# Substitutions in a minibinder against an antibiotic biosynthesis monooxygenase

The target is an antibiotic biosynthesis monooxygenase from Pseudomonadota.

Target sequence: MFARITQFKMKPGMRDAAEAKMNELKDQIMGMEGMHSFTNVMNEDGTGFVVAVVQSKETSNANASKVAKLWGHFAEFLEGPPSPAGYDVVVHWDKG

Starting binder sequence: LSLRRYRKRVERIQRMLRRGDPRWFREFLRFKREYVRENPGRREIVRLAYQIARYGRRNYELALIMLYMLEAALRRAEREEERRARSGQ

Computed backbone of the complex, before any changes:
Amino acid sequence: MFARITQFKMKPGMRDAAEAKMNELKDQIMGMEGMHSFTNVMNEDGTGFVVAVVQSKETSNANASKVAKLWGHFAEFLEGPPSPAGYDVVVHWDKG
Amino acid sequence: LSLRRYRKRVERIQRMLRRGDPRWFREFLRFKREYVRENPGRREIVRLAYQIARYGRRNYELALIMLYMLEAALRRAEREEERRARSGQ
């Protein structure tokens, strides 16, 4: 498994609008080939991360254009461009 | 050059980047120089253009994200101009 962790900073006051946009895109996000899990976290100051776990690095690379296009929908909500990084998953435990 | 034509240039640059054509960055810098000269007051788009110039060669995915963000900003600016043209007519 491979994880893409993308750091972002949201503009003040944009949380509800950005969350609504995320919900609109849920089926596209969760329908991506090899998607395992998707978690979006954020502090009150708007700093946050997206953690997307996918089947493999190859899957992550194959999805990269679609993921980049999805980020385009968030341009008006973000202080600036997000910072993506990729990691091999060493351990992934889900209690259920 | 109209915002629509600038947007089409950004879309072309996106395709170059996706194909692995390294000349995408030269084409992007040409876009940035011309756009900023003609549209210095469009601060969001100008800021994105400078960020792409500064960070875009470091990481393929970041460059592509920023180019899609730039396209979205241009599309919003196009819609704004169309509304203003209708309201001013």

Every structure and outcome here is computed, with each effect judged from a predicted interface and nothing measured in a laboratory.

## 1. R18L

Problem: What happens when R18L puts a hydrophobic side chain on helix 1 of the starting binder?

Solution: Computed binding stays about the same. Both arginine and leucine only graze the target's S65, so the swap appears to offer little. A hydrogen bond from the binder's R47 to the backbone of the target's E79 disappears without evident cost. The starting design remains the parent, the best design so far, from which the next mutant is made.

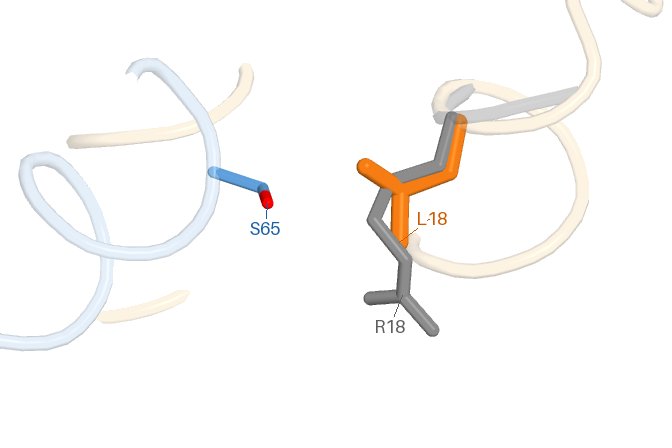
R18L beside the target's S65, with the old side chain in gray, the new one in orange and target residues in blue. Dashes in these pictures mark polar contacts in a single prediction; the discussion ignores those that don't recur across predictions.

## 2. L64F

Problem: How does an aromatic ring on the binder's helix 4, from L64F, affect the interface?

Solution: Predicted affinity decreases sharply. The parent's L64 rests against the target's S65 and A68, whereas the mutant cannot be placed on the target with confidence. The ring may be too bulky to lie against this target helix, though there are no reliable new contacts to confirm it. Leucine stays.

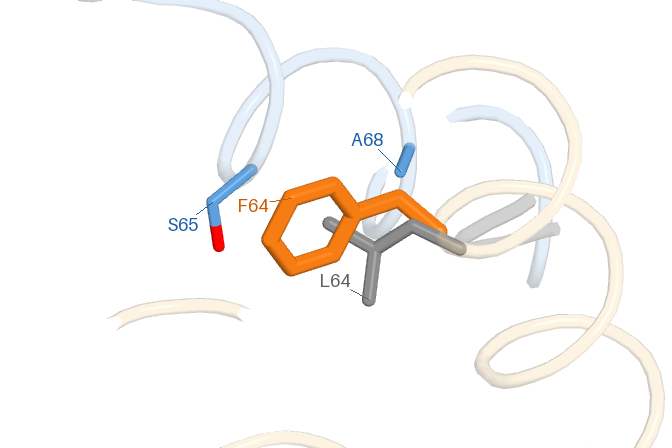
L64F with the target's S65 and A68.

## 3. R76V

Problem: What does R76V do by replacing a long, charged side chain on helix 4 with a short, nonpolar one?

Solution: It leaves predicted affinity essentially unchanged. Arginine lies against the target's E76, while valine makes no lasting contact. Elsewhere, the binder's E44 gains a salt bridge to the target's K11, which might offset the loss. The parent is kept.

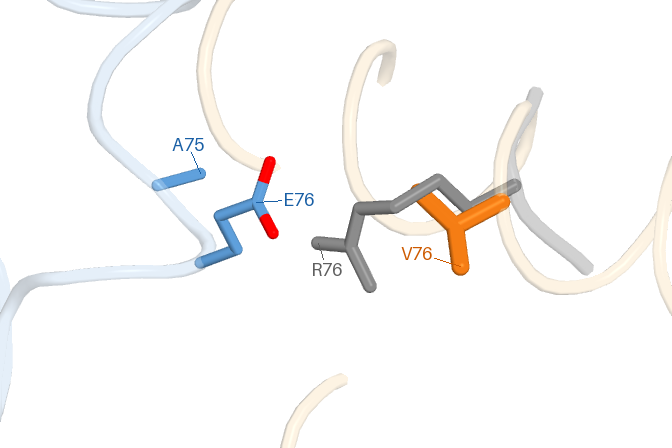
R76V near the target's A75 and E76.

## 4. R18E

Problem: R18E reverses a charge on helix 1. How does this mutant compare with the parent?

Solution: Computed binding goes up. Where arginine only brushes the target's S65, glutamate forms a hydrogen bond with it. A carboxylate is a good acceptor for a serine hydroxyl, and since leucine makes no difference here, the new bond is a likelier cause than the removal of arginine. The gain comes even though the binder's R47 loses its hydrogen bond to the backbone of the target's E79. This mutant becomes the parent.

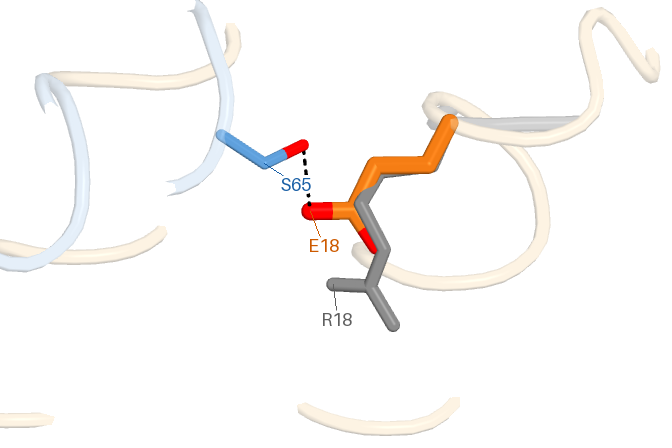
R18E beside the target's S65.

## 5. L64I

Problem: With E18 in place, what is the effect of L64I, which moves a side-chain branch on helix 4?

Solution: Predicted affinity decreases. In this parent, the binder's L64 sits against the target's A64, and isoleucine meets the target's A68 instead. The binder's Y60 gains a hydrogen bond to the target's S65, evidently too little to compensate. The two side chains are equal in size, so the cause is probably shape: isoleucine branches closer to the backbone. The substitution is dropped.

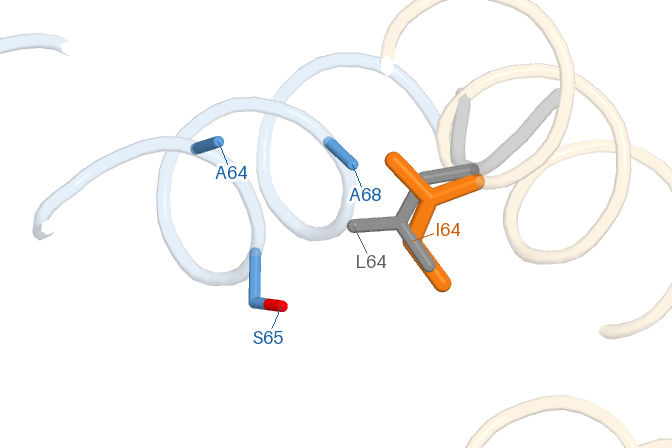
L64I with the target's A64, S65 and A68.

## 6. L62F

Problem: What follows when L62F enlarges a hydrophobic residue on helix 4?

Solution: Computed binding goes down by a wide margin. Leucine contacts the target's P84, but phenylalanine lies against the target's loop residue P81. Meanwhile the binder's M69 loses P81 and picks up the target's L78. The ring seems to displace the methionine and disturb the packing around this proline. The parent keeps L62.

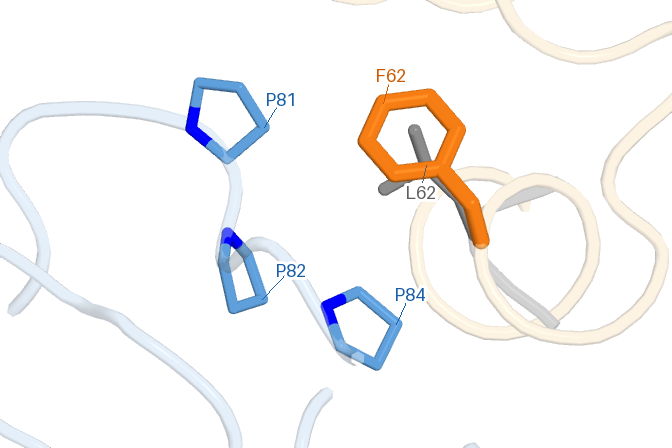
L62F with the target's P81, P82 and P84.

## 7. A72R

Problem: A72R puts a long, positive side chain in place of a methyl group on helix 4. What is the result?

Solution: There is no appreciable change in predicted affinity. Alanine and arginine both rest on the target's G72, and arginine adds no new partner. Its flexible chain may simply turn toward solvent. The substitution is not carried forward.

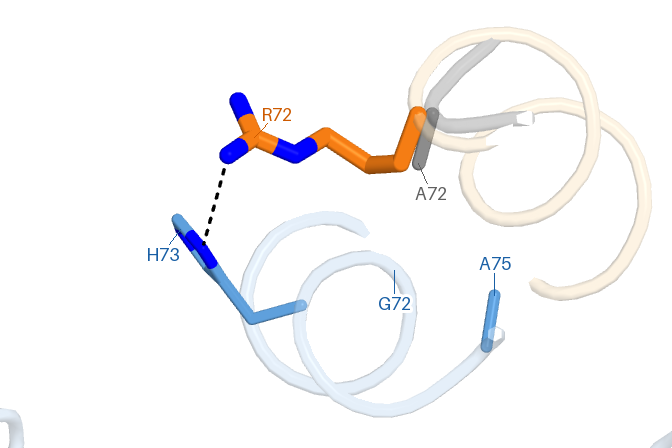
A72R near the target's G72, H73 and A75.

## 8. Q51E

Problem: How does the binder respond when Q51E turns an amide on helix 3 into an acid?

Solution: Computed binding holds steady. Glutamine and glutamate have nearly the same shape, and each lies against the target's P81, whose ring offers no hydrogen-bond partner to either. The binder's L48 also comes into contact with that proline, with no clear benefit. The parent is unchanged.

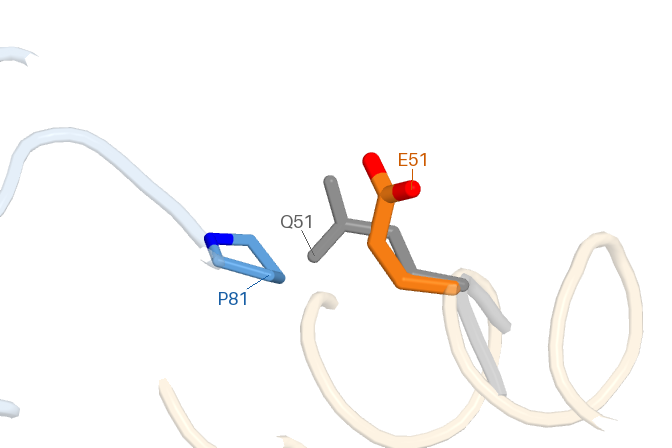
Q51E beside the target's P81.

## 9. Y68H

Problem: What does Y68H, an exchange of one aromatic ring for another on helix 4, do?

Solution: It decreases predicted affinity. Histidine keeps both of tyrosine's partners, the target's A68 and K69, so the contacts alone do not explain the drop. A smaller, more polar ring may cover the alanine and the nonpolar stem of the lysine less well. Tyrosine is retained.

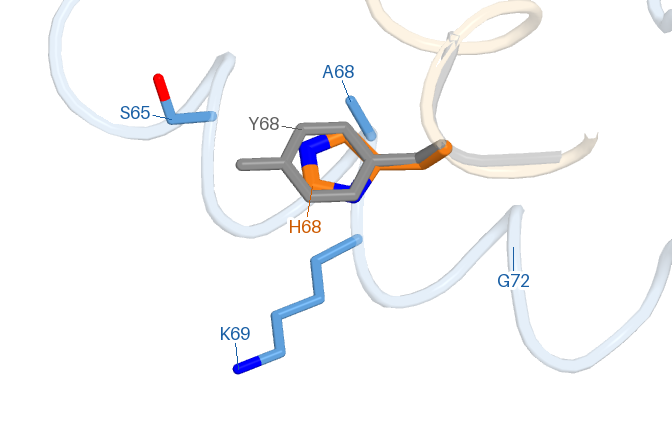
Y68H with the target's S65, A68, K69 and G72.

## 10. I65W

Problem: I65W introduces tryptophan on helix 4. How does the mutant fare?

Solution: Computed binding goes down steeply. The parent's I65 nestles among the target's A68, W71, P82 and P84, and with tryptophan there is no reliable model of the complex. A hydrophobic hollow that suits isoleucine probably lacks room for an indole. The parent keeps I65.

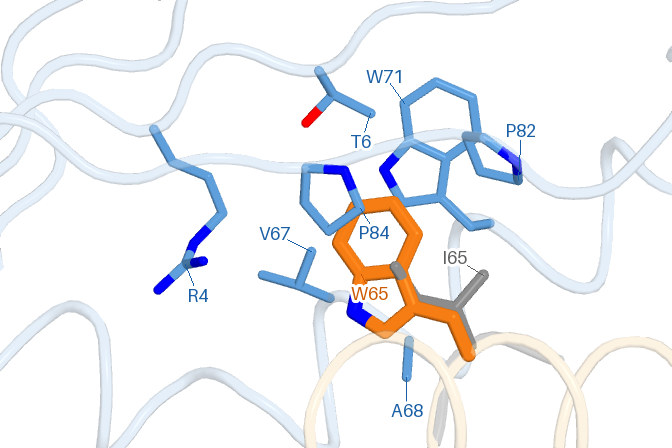
I65W among the target's R4, T6, V67, A68, W71, P82 and P84.

## 11. Q51L

Problem: What happens when Q51L makes this helix 3 position nonpolar?

Solution: Predicted affinity increases. Leucine touches the target's P81 just as glutamine does, but a hydrocarbon side chain is plausibly a better match for the proline ring than either glutamine or glutamate. The binder's R47 also regains its hydrogen bond to the backbone of the target's E79, which may contribute. The parent is now R18E+Q51L.

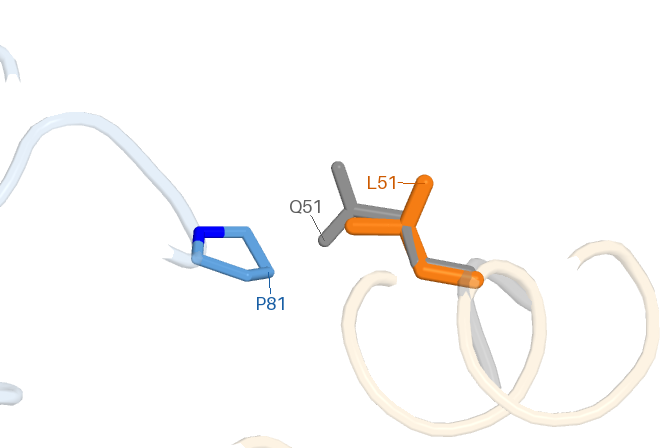
Q51L beside the target's P81.

## 12. L64I

Problem: How does L64I on helix 4 behave in the R18E+Q51L parent?

Solution: Once again, computed binding goes down. Here leucine contacts the target's S65 and A68, while isoleucine reaches only A68. The same result in two backgrounds supports the inference that leucine's shape fits this spot better. L64 stays in the binder.

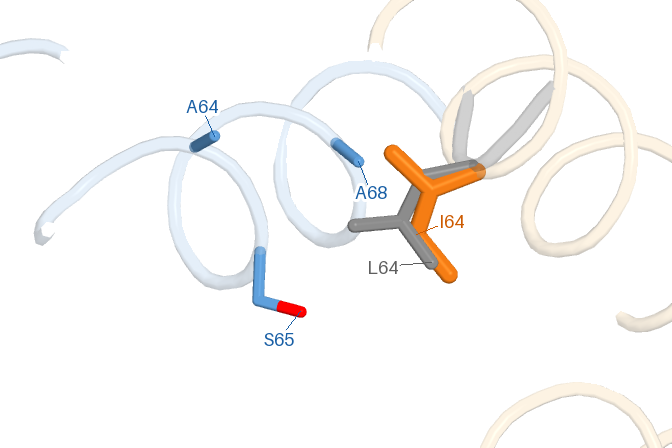
L64I near the target's A64, S65 and A68.

## 13. Y68V

Problem: Y68V trades a ring on helix 4 for a small, branched side chain. What is the effect?

Solution: The decrease in predicted affinity is large. Valine still touches the target's A68 and K69, so a lost partner is not the explanation. With tyrosine ahead of histidine and valine costing more, a broad ring seems to matter. Valine's weak tendency to form helices may add to the penalty. The parent keeps its tyrosine.

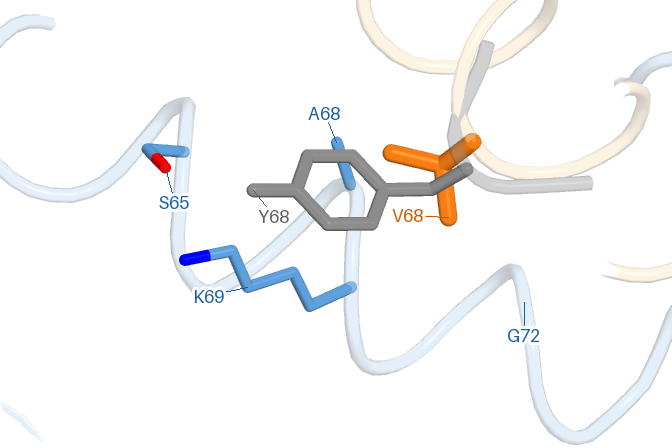
Y68V with the target's S65, A68, K69 and G72.

## 14. L64K

Problem: What does a positive charge on helix 4, from L64K, do to the interface?

Solution: Computed binding goes far down. Lysine makes a hydrogen bond to the target's S65 but gives up leucine's packing against S65 and A68. That bond probably cannot repay the lost packing and the cost of partly burying a charge. The mutant is set aside.

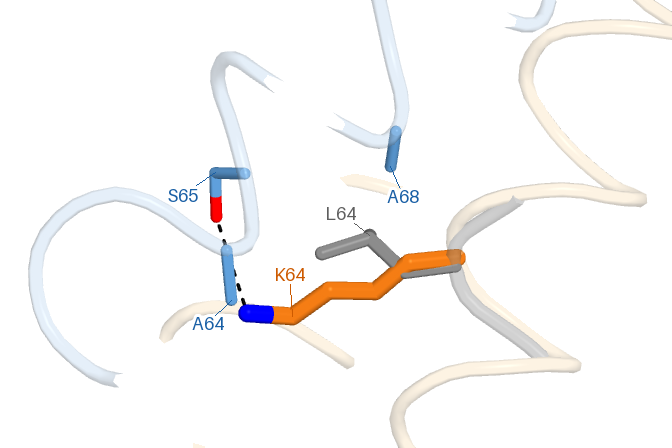
L64K with the target's A64, S65 and A68.

## 15. A73L

Problem: A73L lengthens a nonpolar side chain on helix 4. How does it compare with the parent?

Solution: Computed binding goes up. Alanine has no consistent contact with the target, whereas leucine reaches the target's A75 and likely extends the hydrophobic interface. Salt bridges also appear from the binder's E44 to the target's K11 and from the binder's R76 to the target's E76, so the gain may not come from packing alone. R18E+Q51L+A73L becomes the parent.

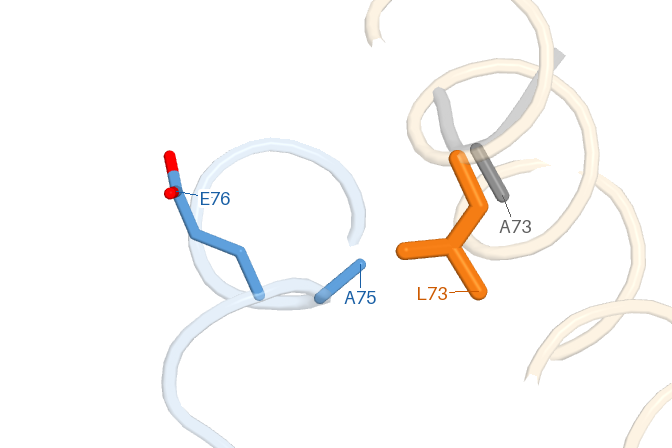
A73L near the target's A75 and E76.

## 16. A72G

Problem: What results when A72G removes a methyl group from helix 4?

Solution: Predicted affinity is about level with the parent's. Alanine sits against the target's G72, and the new glycine hardly reaches it. As arginine is also neutral here, this contact appears to contribute little. Alanine is kept.

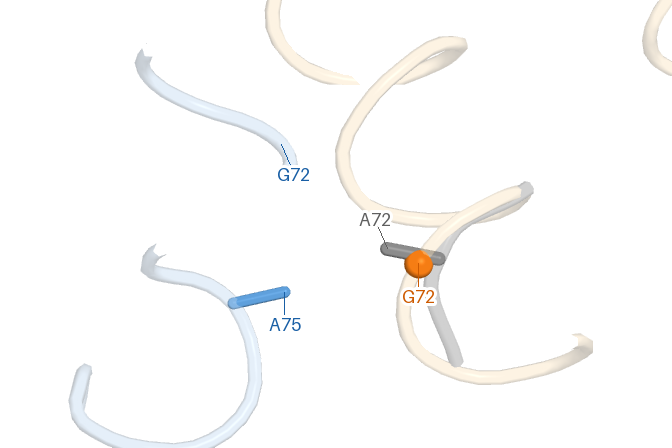
A72G near the target's G72 and A75.

## 17. R76H

Problem: How does R76H, which puts a shorter, mostly uncharged side chain on helix 4, affect the design?

Solution: Computed binding scarcely moves. Histidine stays against the target's E76 but lacks arginine's salt bridge to it. The ion pair may be worth little because water competes for both charges, in keeping with the neutral result for valine. The parent stands.

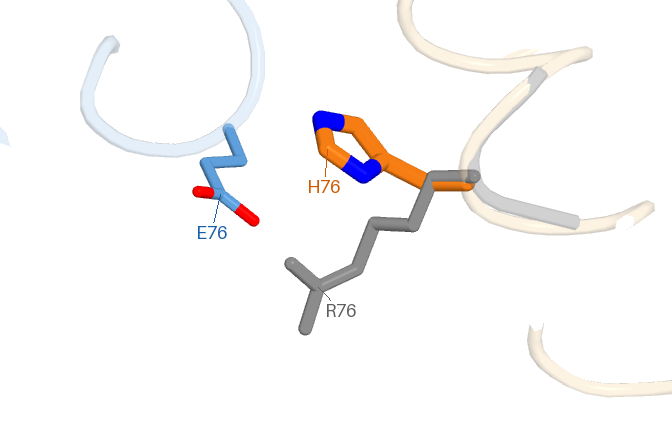
R76H beside the target's E76.

## The best design and what the target wants

The best design in the series is R18E+Q51L+A73L. Its interface is modelled with confidence, and its predicted affinity is far above that of the starting binder.

Final sequence: LSLRRYRKRVERIQRMLERGDPRWFREFLRFKREYVRENPGRREIVRLAYLIARYGRRNYELALIMLYMLEALLRRAEREEERRARSGQ

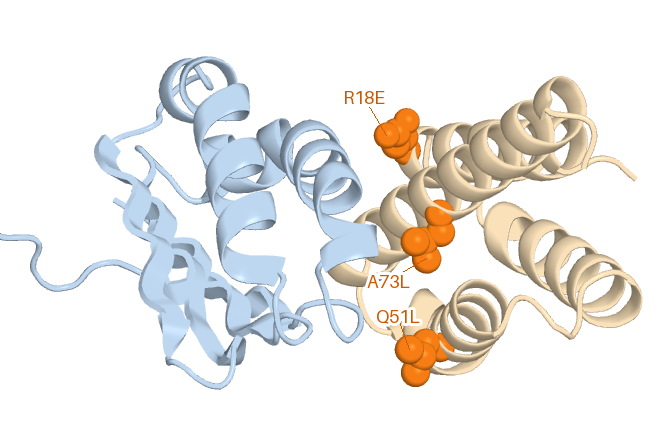
The whole final complex, with the target in pale blue, the binder in pale orange and the side chains from R18E+Q51L+A73L as orange spheres.

The predictions favor a closely fitted, largely hydrophobic face on the binder's helix 4. I65 sits among the target's A68, W71, P82 and P84, L64 lies along the target helix near A64, and Y68 covers the target's A68 and K69. The binder's M66 and M69, along with L48 on helix 3, gather around the target's P81, though these positions are not varied.

Around that core, the predictions favor leucine at binder position 51 against the target's P81, leucine at 73 against the target's A75, and glutamate at 18 as a hydrogen-bond partner for the target's S65. The binder's E44, R47 and E61 make polar links to the target's K11, E79 backbone and R4, respectively, but no substitution tests their worth. Binder positions 72 and 76 tolerate every replacement tried.

The changes to avoid, by these predictions, are bulky aromatics at binder positions 62, 64 and 65, isoleucine or lysine in place of L64, and smaller side chains in place of Y68.